Substitutions in a minibinder against a bacterial pyridoxamine 5'-phosphate oxidase-related, FMN-binding protein

Target sequence: MNEKILEILKYEGPAPFVTNGRDGVHMVSTWNSYIEVEDNNFLIPVGGLYKTQENIQNGGEVQMIIGSKEVMGISHMGAGFLLKGTAVFEFEGKRFEKTKSRFEWARAVMVFHINEEYELI

Starting binder, 76 residues: MTKEKLEEILEGAFYSDDNVITPELVREMGDAFIELKKKGELSKKQVEFYSAQLSVLFRAVVGDEEAAEYMLSLRN

Structure prediction before any mutation:
Amino acid sequence: MNEKILEILKYEGPAPFVTNGRDGVHMVSTWNSYIEVEDNNFLIPVGGLYKTQENIQNGGEVQMIIGSKEVMGISHMGAGFLLKGTAVFEFEGKRFEKTKSRFEWARAVMVFHINEEYELI
Amino acid sequence: MTKEKLEEILEGAFYSDDNVITPELVREMGDAFIELKKKGELSKKQVEFYSAQLSVLFRAVVGDEEAAEYMLSLRN
């Protein structure tokens, strides 16, 4: 995992991500503090998100923006990344149990596999 | 679009993915955001959060290059 991404996740901030549905784009915003890193994956607790689940199951890409004003960016204080990849929802297993222990309301864990990263100005 | 409607959609995203966002809607939200920011009607947190949300929405709808240009215009 990129070290600057790990640095960003040390600070609270919004982490919105989007998927494409047949009728348009669906967005949900999570928090930097909810994200757990495992190799090159983000583990994200899921409550609801039934439309996001459907979009991903239909082969949709996930796009996410993360950032923090506490991390030095390219030319200014404040770093951000656009992350693109694929995801799966897991409803059982070690990743789910780990997520459930932190977030009792979680019905699943979204495992976001990051394929591309672009640092934003 | 009203401030109230913009807040409903973008604040709602922290709790659900129910809203369907079309190219027309994202532009309406972007225009409202620009105007409200210029009028000083948004808090620092709202500006920070809505900028991130609108950036990822624009990128999903219009592509990375056009979205980047639009997001730069939001800084003024």
């Amino acid at each position: 995992m990129n070290e600057k991404i790990l640095e960003i996740l040390k600070y609270e901030g919004p982490a919105p991500f989007v998927t494409n549905g047949r009728d348009g784009v669906h967005m949900v915003s999570t928090w930097n503090s909810y994200i757990e890193v495992e190799d090159n994956n983000f583990l994200i607790p899921v409550g609801g998100l039934y439309k996001t689940q459907e979009n991903i199951q239909n082969g949709g890409e996930v796009q996410m923006i993360i950032g923090s004003k506490e991390v030095m960016g390219i030319s200014h204080m404040g770093a951000g990344f656009l992350l693109k990849g694929t995801a799966v929802f897991e409803f059982e297993g070690k990743r789910f149990e780990k997520t459930k222990s932190r977030f009792e309301w979680a019905r699943a864990v979204m495992v976001f596999h990051i394929n591309e990263e672009y640092e934003l100005i | 679009m009203t401030k109230e409607k913009l807040e409903e959609i973008l604040e709602g995203a922290f709790y659900s993915d129910d809203n369907v966002i079309t190219p027309e809607l994202v532009r309406e939200m972007g225009d409202a955001f620009i105007e409200l920011k210029k009028k000083g009607e948004l808090s620092k947190k709202q500006v920070e959060f809505y900028s991130a949300q609108l950036s990822v929405l624009f990128r999903a709808v219009v592509g990375d290059e056009e979205a980047a240009e639009y997001m730069l215009s939001l800084r003024n």

The site lay mostly on the target's strands. Helix 3 of the binder covered a largely nonpolar patch formed by target P14, P16, V18, M27 and I65, and helix 1 reached target S29 and W31. The binder loop that follows helix 1 ran along target V25 and H26 and met a helix at target K51 and T52. All structures and binding effects here were computed, not measured. Each design was compared with its parent, the best design up to that point.

The first design carried D18Y, at a loop aspartate that only grazed target H26. For this variant, predicted affinity declined sharply. No reliable bound arrangement emerged, and the aspartate's faint contact did not explain so large a loss.

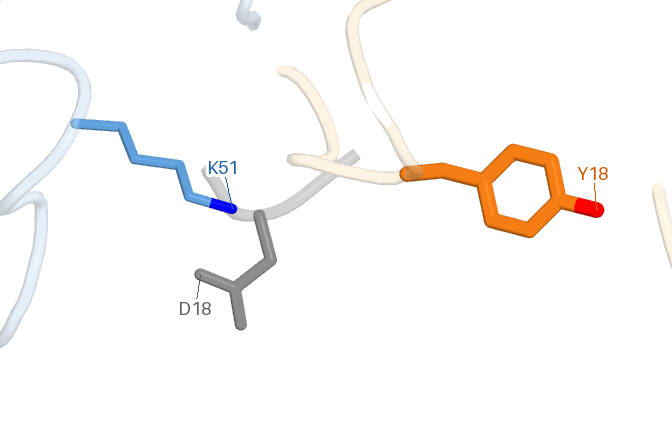
D18Y laid onto the parent's pose, with the old side chain in gray, the new one in orange and target K51 in blue. Dashes in these pictures mark polar contacts in a single prediction; some don't hold up in repeat predictions, and the text doesn't count them.

N19R and L57Y came together. N19 had made a backbone hydrogen bond to target H26, and L57 in helix 3 had rested on target V18 and M27. The modelled strength of binding shrank greatly, and the binder could not be placed with confidence. Tyrosine may have crowded the nonpolar patch, though either substitution could have been responsible.

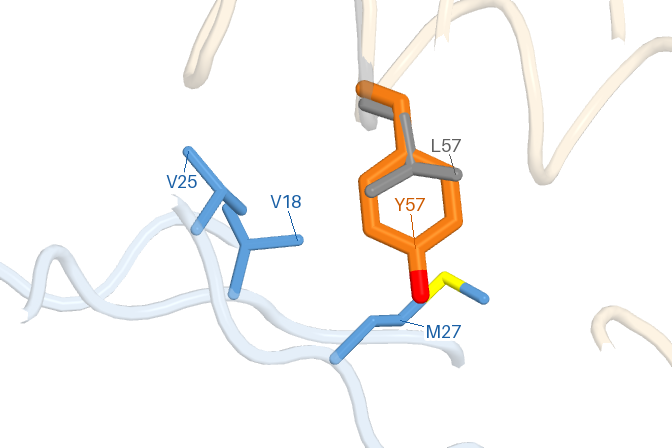
L57Y laid onto the parent's pose, beside target V18, V25 and M27.

F14D replaced a helix 1 ring that lay against target P14, S29 and W31, while D18E lengthened the aspartate near target H26. Within the binder, these changes greatly decreased predicted affinity. The complex was left uncertain. Trading an aromatic ring for a charge beside proline and tryptophan was a plausible cause, but was not tested alone.

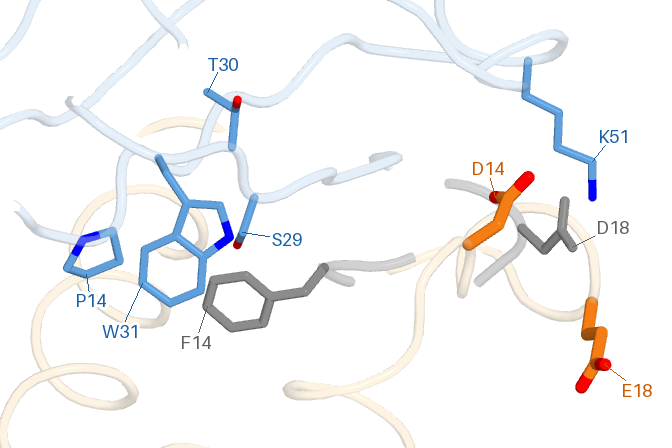
F14D and D18E laid onto the parent's pose, with target P14, S29, T30, W31 and K51.

D17E was paired with E48K. In the loop, D17 had touched target L49 and K51 and hydrogen-bonded to target H26, T52 and the backbone of K51 and T52. E48 in helix 3 had leaned on target K69. The pair severely weakened computed binding, leaving no dependable pose. A longer acid may have fitted poorly, and the new lysine may have repelled target K69.

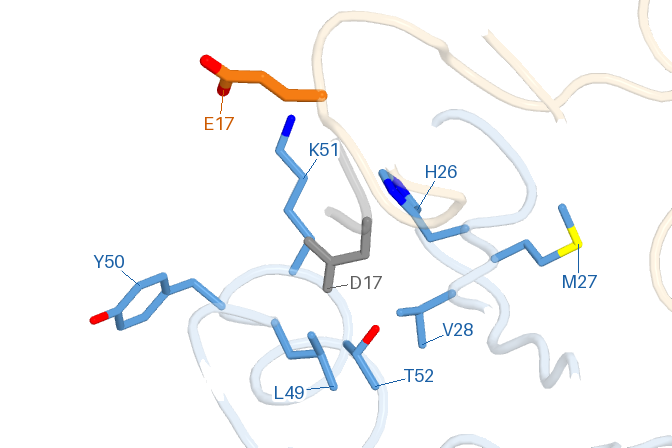
D17E laid onto the parent's pose, near target H26, L49, K51 and T52.

A52H enlarged a helix 3 alanine that sat on target P16. By prediction, it left the binder holding the target far less tightly. With no trustworthy model of the complex, contacts could not show why histidine fared poorly in this parent.

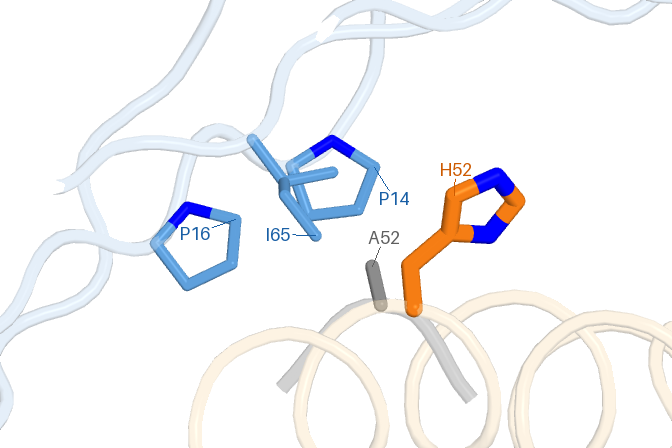
A52H laid onto the parent's pose, with target P14, P16 and I65.

D17L put a nonpolar side chain in place of the aspartate bonded to target K51 and T52. Predicted affinity fell steeply, and the binder found no well-defined position. Leucine is similar in shape but its side chain cannot accept hydrogen bonds, which suggested that the polar contacts mattered.

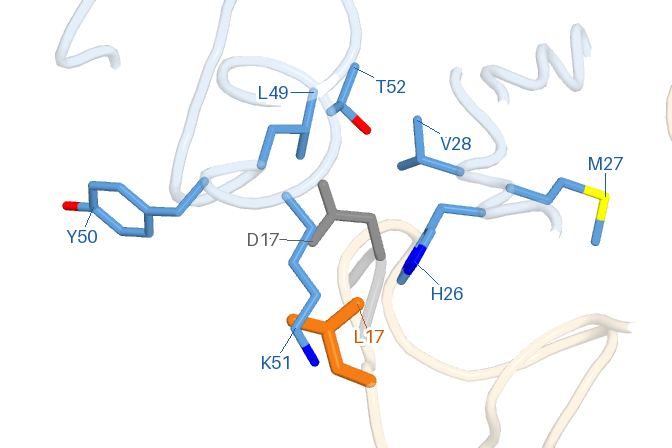
D17L laid onto the parent's pose, facing target L49, Y50, K51 and T52.

D17W changed the same aspartate, and V56L altered a helix 3 valine seated among target P16, V18, Q63, M64 and I65. The expected strength of binding dropped heavily. The pose was too uncertain to read. Tryptophan probably could not reproduce the aspartate's hydrogen bonds, and the leucine's share was unknown.

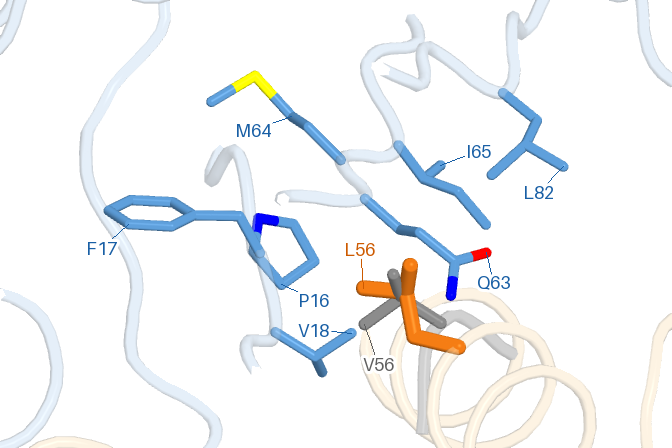
V56L among target P16, V18, Q63, M64 and I65.

I21Y changed a loop residue whose contact had been a backbone-to-backbone hydrogen bond with target V25. The change greatly increased predicted affinity, and this design became the parent. Y21 kept that bond and also lay against target V25, H26 and M27. Binder V61 reached target V25, while binder V20 lost target H26. The broad ring likely added packing where the backbone had been holding the strand alone.

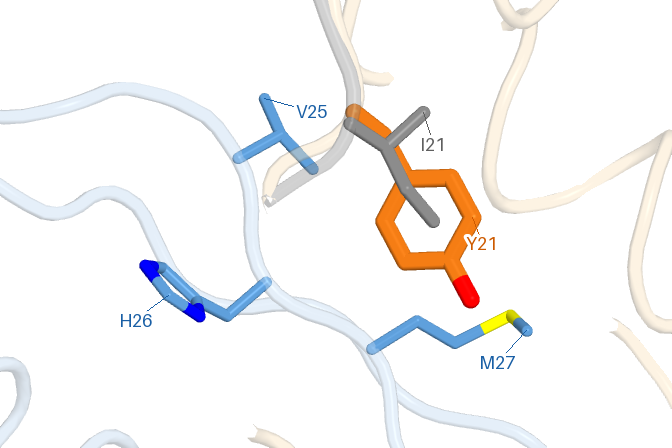
I21Y alongside target V25, H26 and M27.

S16A, at a loop serine that brushed target M27 and V28, was combined with D17E at the aspartate facing target K51 and T52. Together they markedly weakened modelled binding. A16 made no lasting contact, E17 kept only its backbone bond to target H26, and binder Y21 stopped packing against target V25 and H26. Losing the hold on the target helix probably outweighed new contacts at target P14 and L120, though the substitutions were not separated here.

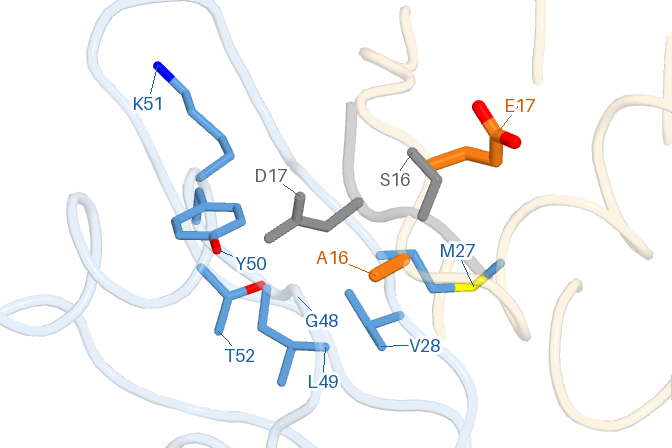
D17E and S16A, with target M27, V28, L49, K51 and T52.

F14Q removed the ring from target P14, S29 and W31, and A60E replaced a helix 3 alanine facing target V18 and V25. The resulting binder was predicted to bind much less tightly. No credible complex was obtained. Both substitutions brought polar groups to mostly nonpolar surface, so either could have done the damage.

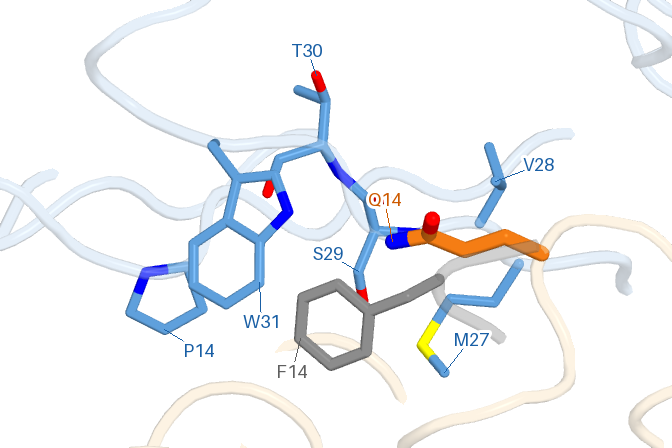
F14Q laid onto the parent's pose, near target P14, S29 and W31.

N19V, at the loop residue bonded through its backbone to target H26, came with A52H, at the alanine on target P16. For this variant, predicted affinity improved, and both substitutions joined Y21 in the parent. V19 kept the backbone bond, and H52 spanned target P14 and P16. In helix 4, binder L72 gained target L120 and I121, and binder R75 gained target K69. Binder V56 lost target Q63 and M64, and binder Y21 lost its packing on target V25. Since A52H alone had done badly in the starting binder, its effect seemed to depend on V19, Y21 or both, and neither new substitution could take sole credit.

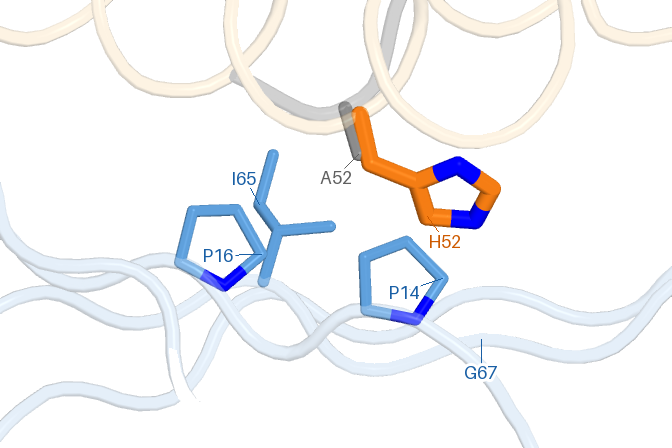
A52H with target P14, P16, I65 and G67.

D17E was then made alone, at the aspartate still bonded to target K51 and T52. The computed strength of binding shrank substantially. Yet E17 retained the aspartate's contacts and added a hydrogen bond to the backbone of target Y50, while binder V19 lost its bond to target H26. The contacts explained little, although the extra methylene may have displaced the loop.

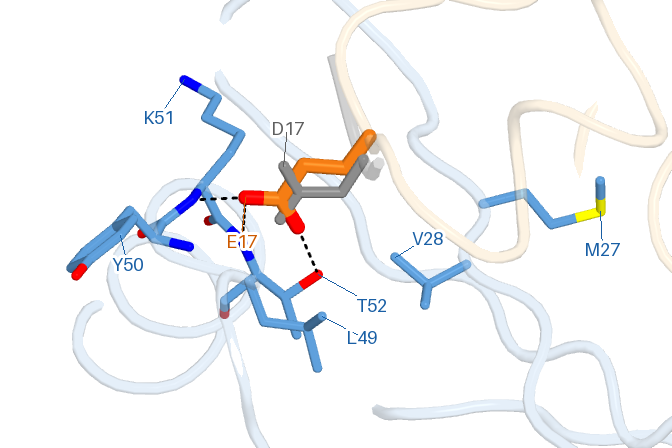
D17E beside target L49, Y50, K51 and T52.

S55I and V56W altered neighbors in helix 3. S55 had skimmed target I65, and V56 had sat on target P16, V18, M27 and I65. The changes sharply decreased predicted affinity. I55 packed against target I65, and W56 spread across target P16 to V18, Q63 to I65 and L82. However, binder Y21, H52 and R59 lost target H26, P16 and L82, respectively. The added bulk may have levered other parts of the binder out of place.

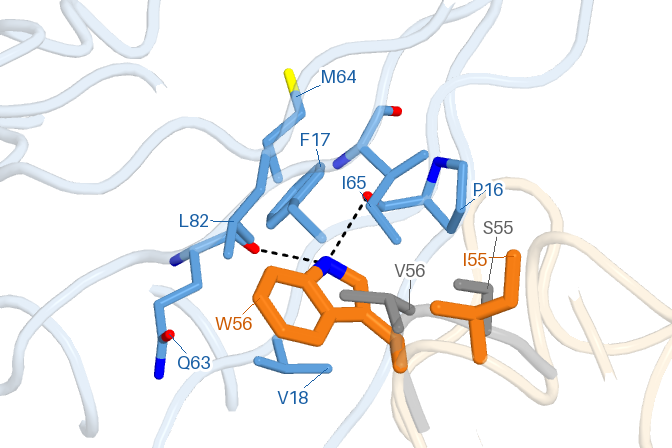
V56W and S55I, with target P16, F17, V18, Q63, M64, I65 and L82.

V20Y changed a loop valine lying on target D23 and G24. With it, Q53T shortened a helix 3 glutamine that touched target P16 and M27 and hydrogen-bonded to target S29. The pair greatly weakened predicted binding. Both new residues kept the old packing partners, but the bond to target S29 disappeared, and binder F49 left target W31. Threonine was probably too short to make that bond, though a cost from Y20 could not be excluded.

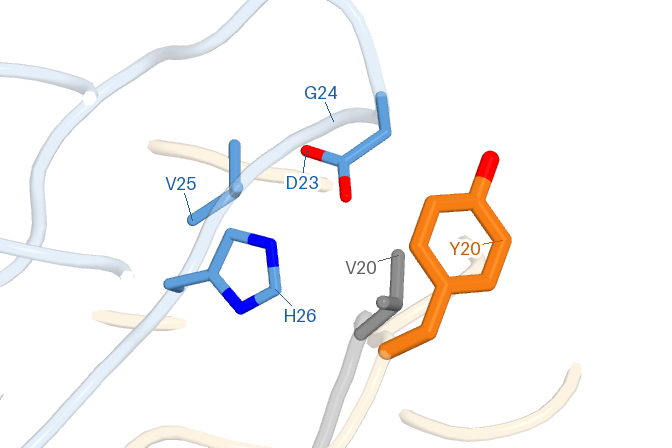
V20Y near target D23, G24, V25 and H26.

A13K replaced a helix 1 alanine whose backbone bonded to that of target S29, and D18N neutralized the aspartate that had grazed target H26. In the model, they left the binder binding far less tightly. Neither new residue held a steady contact, and binder D17, V19 and V20 lost contacts with target L49, H26 and G24, respectively. Either substitution may have unsettled the loop.

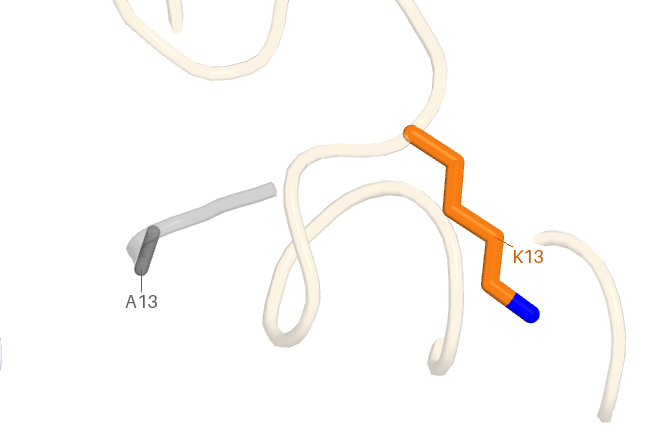
A13K with the parent laid onto the new pose and no target residue near enough to draw.

D17Y placed an aromatic ring where aspartate had bonded to target K51 and T52. Predicted affinity declined by a wide margin. Y17 only brushed target H26 and M27, and binder V19 and V20 lost their contacts, although binder S16 and D18 formed new hydrogen bonds. The ring apparently could not fill the small acid's role, and the loop rearranged.

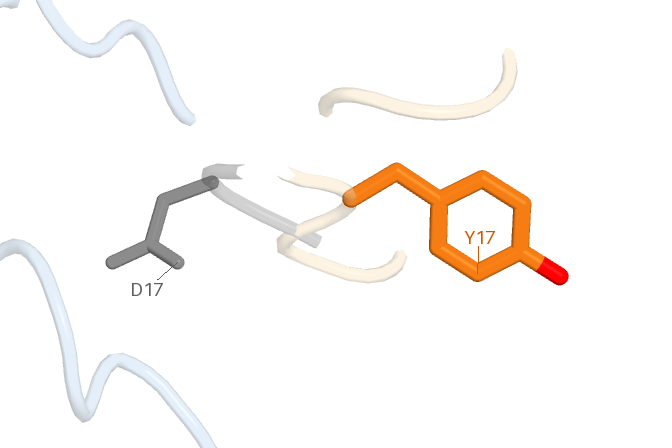
D17Y with the parent laid onto the new pose and no target residue within drawing range.

S55R lengthened the helix 3 serine at the edge of target I65. The modelled strength of binding shrank. R55 scarcely reached target I65 and I121. Binder Y21 and H52 gained contacts, but binder L72 lost target L120 and I121, and binder R75 lost target K69. The long, charged side chain may have disturbed helix 4 while offering little itself.

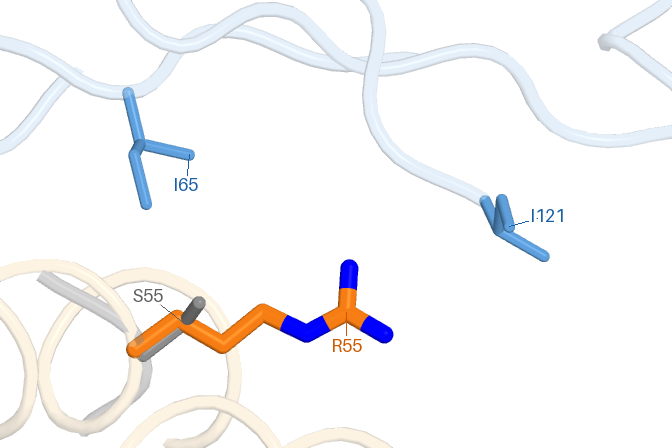
S55R near target I65 and I121.

The best design overall carried N19V, I21Y and A52H. It was predicted to bind far better than the starting binder, and its interface was modelled with confidence.

Final sequence: MTKEKLEEILEGAFYSDDVVYTPELVREMGDAFIELKKKGELSKKQVEFYSHQLSVLFRAVVGDEEAAEYMLSLRN

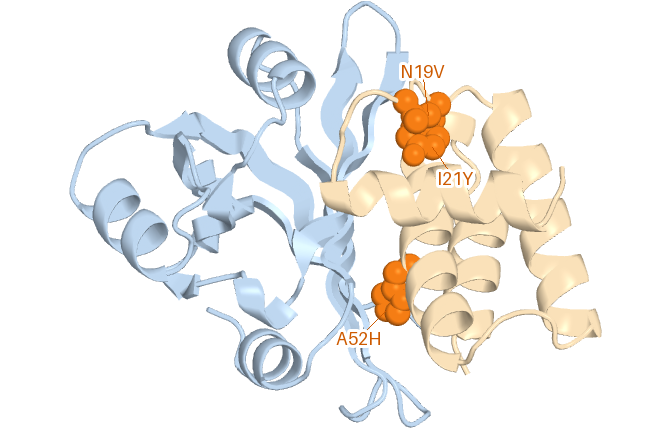
The final complex, with the target in pale blue, the binder in pale orange and the side chains that differ from the start as orange spheres.

Overall, the predictions favored a binder that held the target with both its loop and helix 3. In the loop, they favored aspartate at 17 for hydrogen bonds to target K51 and T52, tyrosine at 21 over target H26 and M27, and intact backbone bonds to target V25 and H26. In helix 3, the best design used glutamine at 53 to reach target S29 and modest nonpolar side chains at 56, 57 and 60. Histidine at 52 was favored only alongside V19 and Y21. On the flanks, binder F14 supplied a ring against target P14 and W31, and binder L72 and R75 engaged the target's loops.

The clearest thing to avoid was replacing binder D17, even with glutamate. Every design that changed binder D18 or S55 also lost predicted affinity, despite how little those residues touched. Paired substitutions argued less directly against polar residues at binder positions 14 and 60, a shorter side chain at 53, and extra bulk at 13, 56 or 57. New contacts at one position were often not enough when the loop or helix 4 lost its hold elsewhere.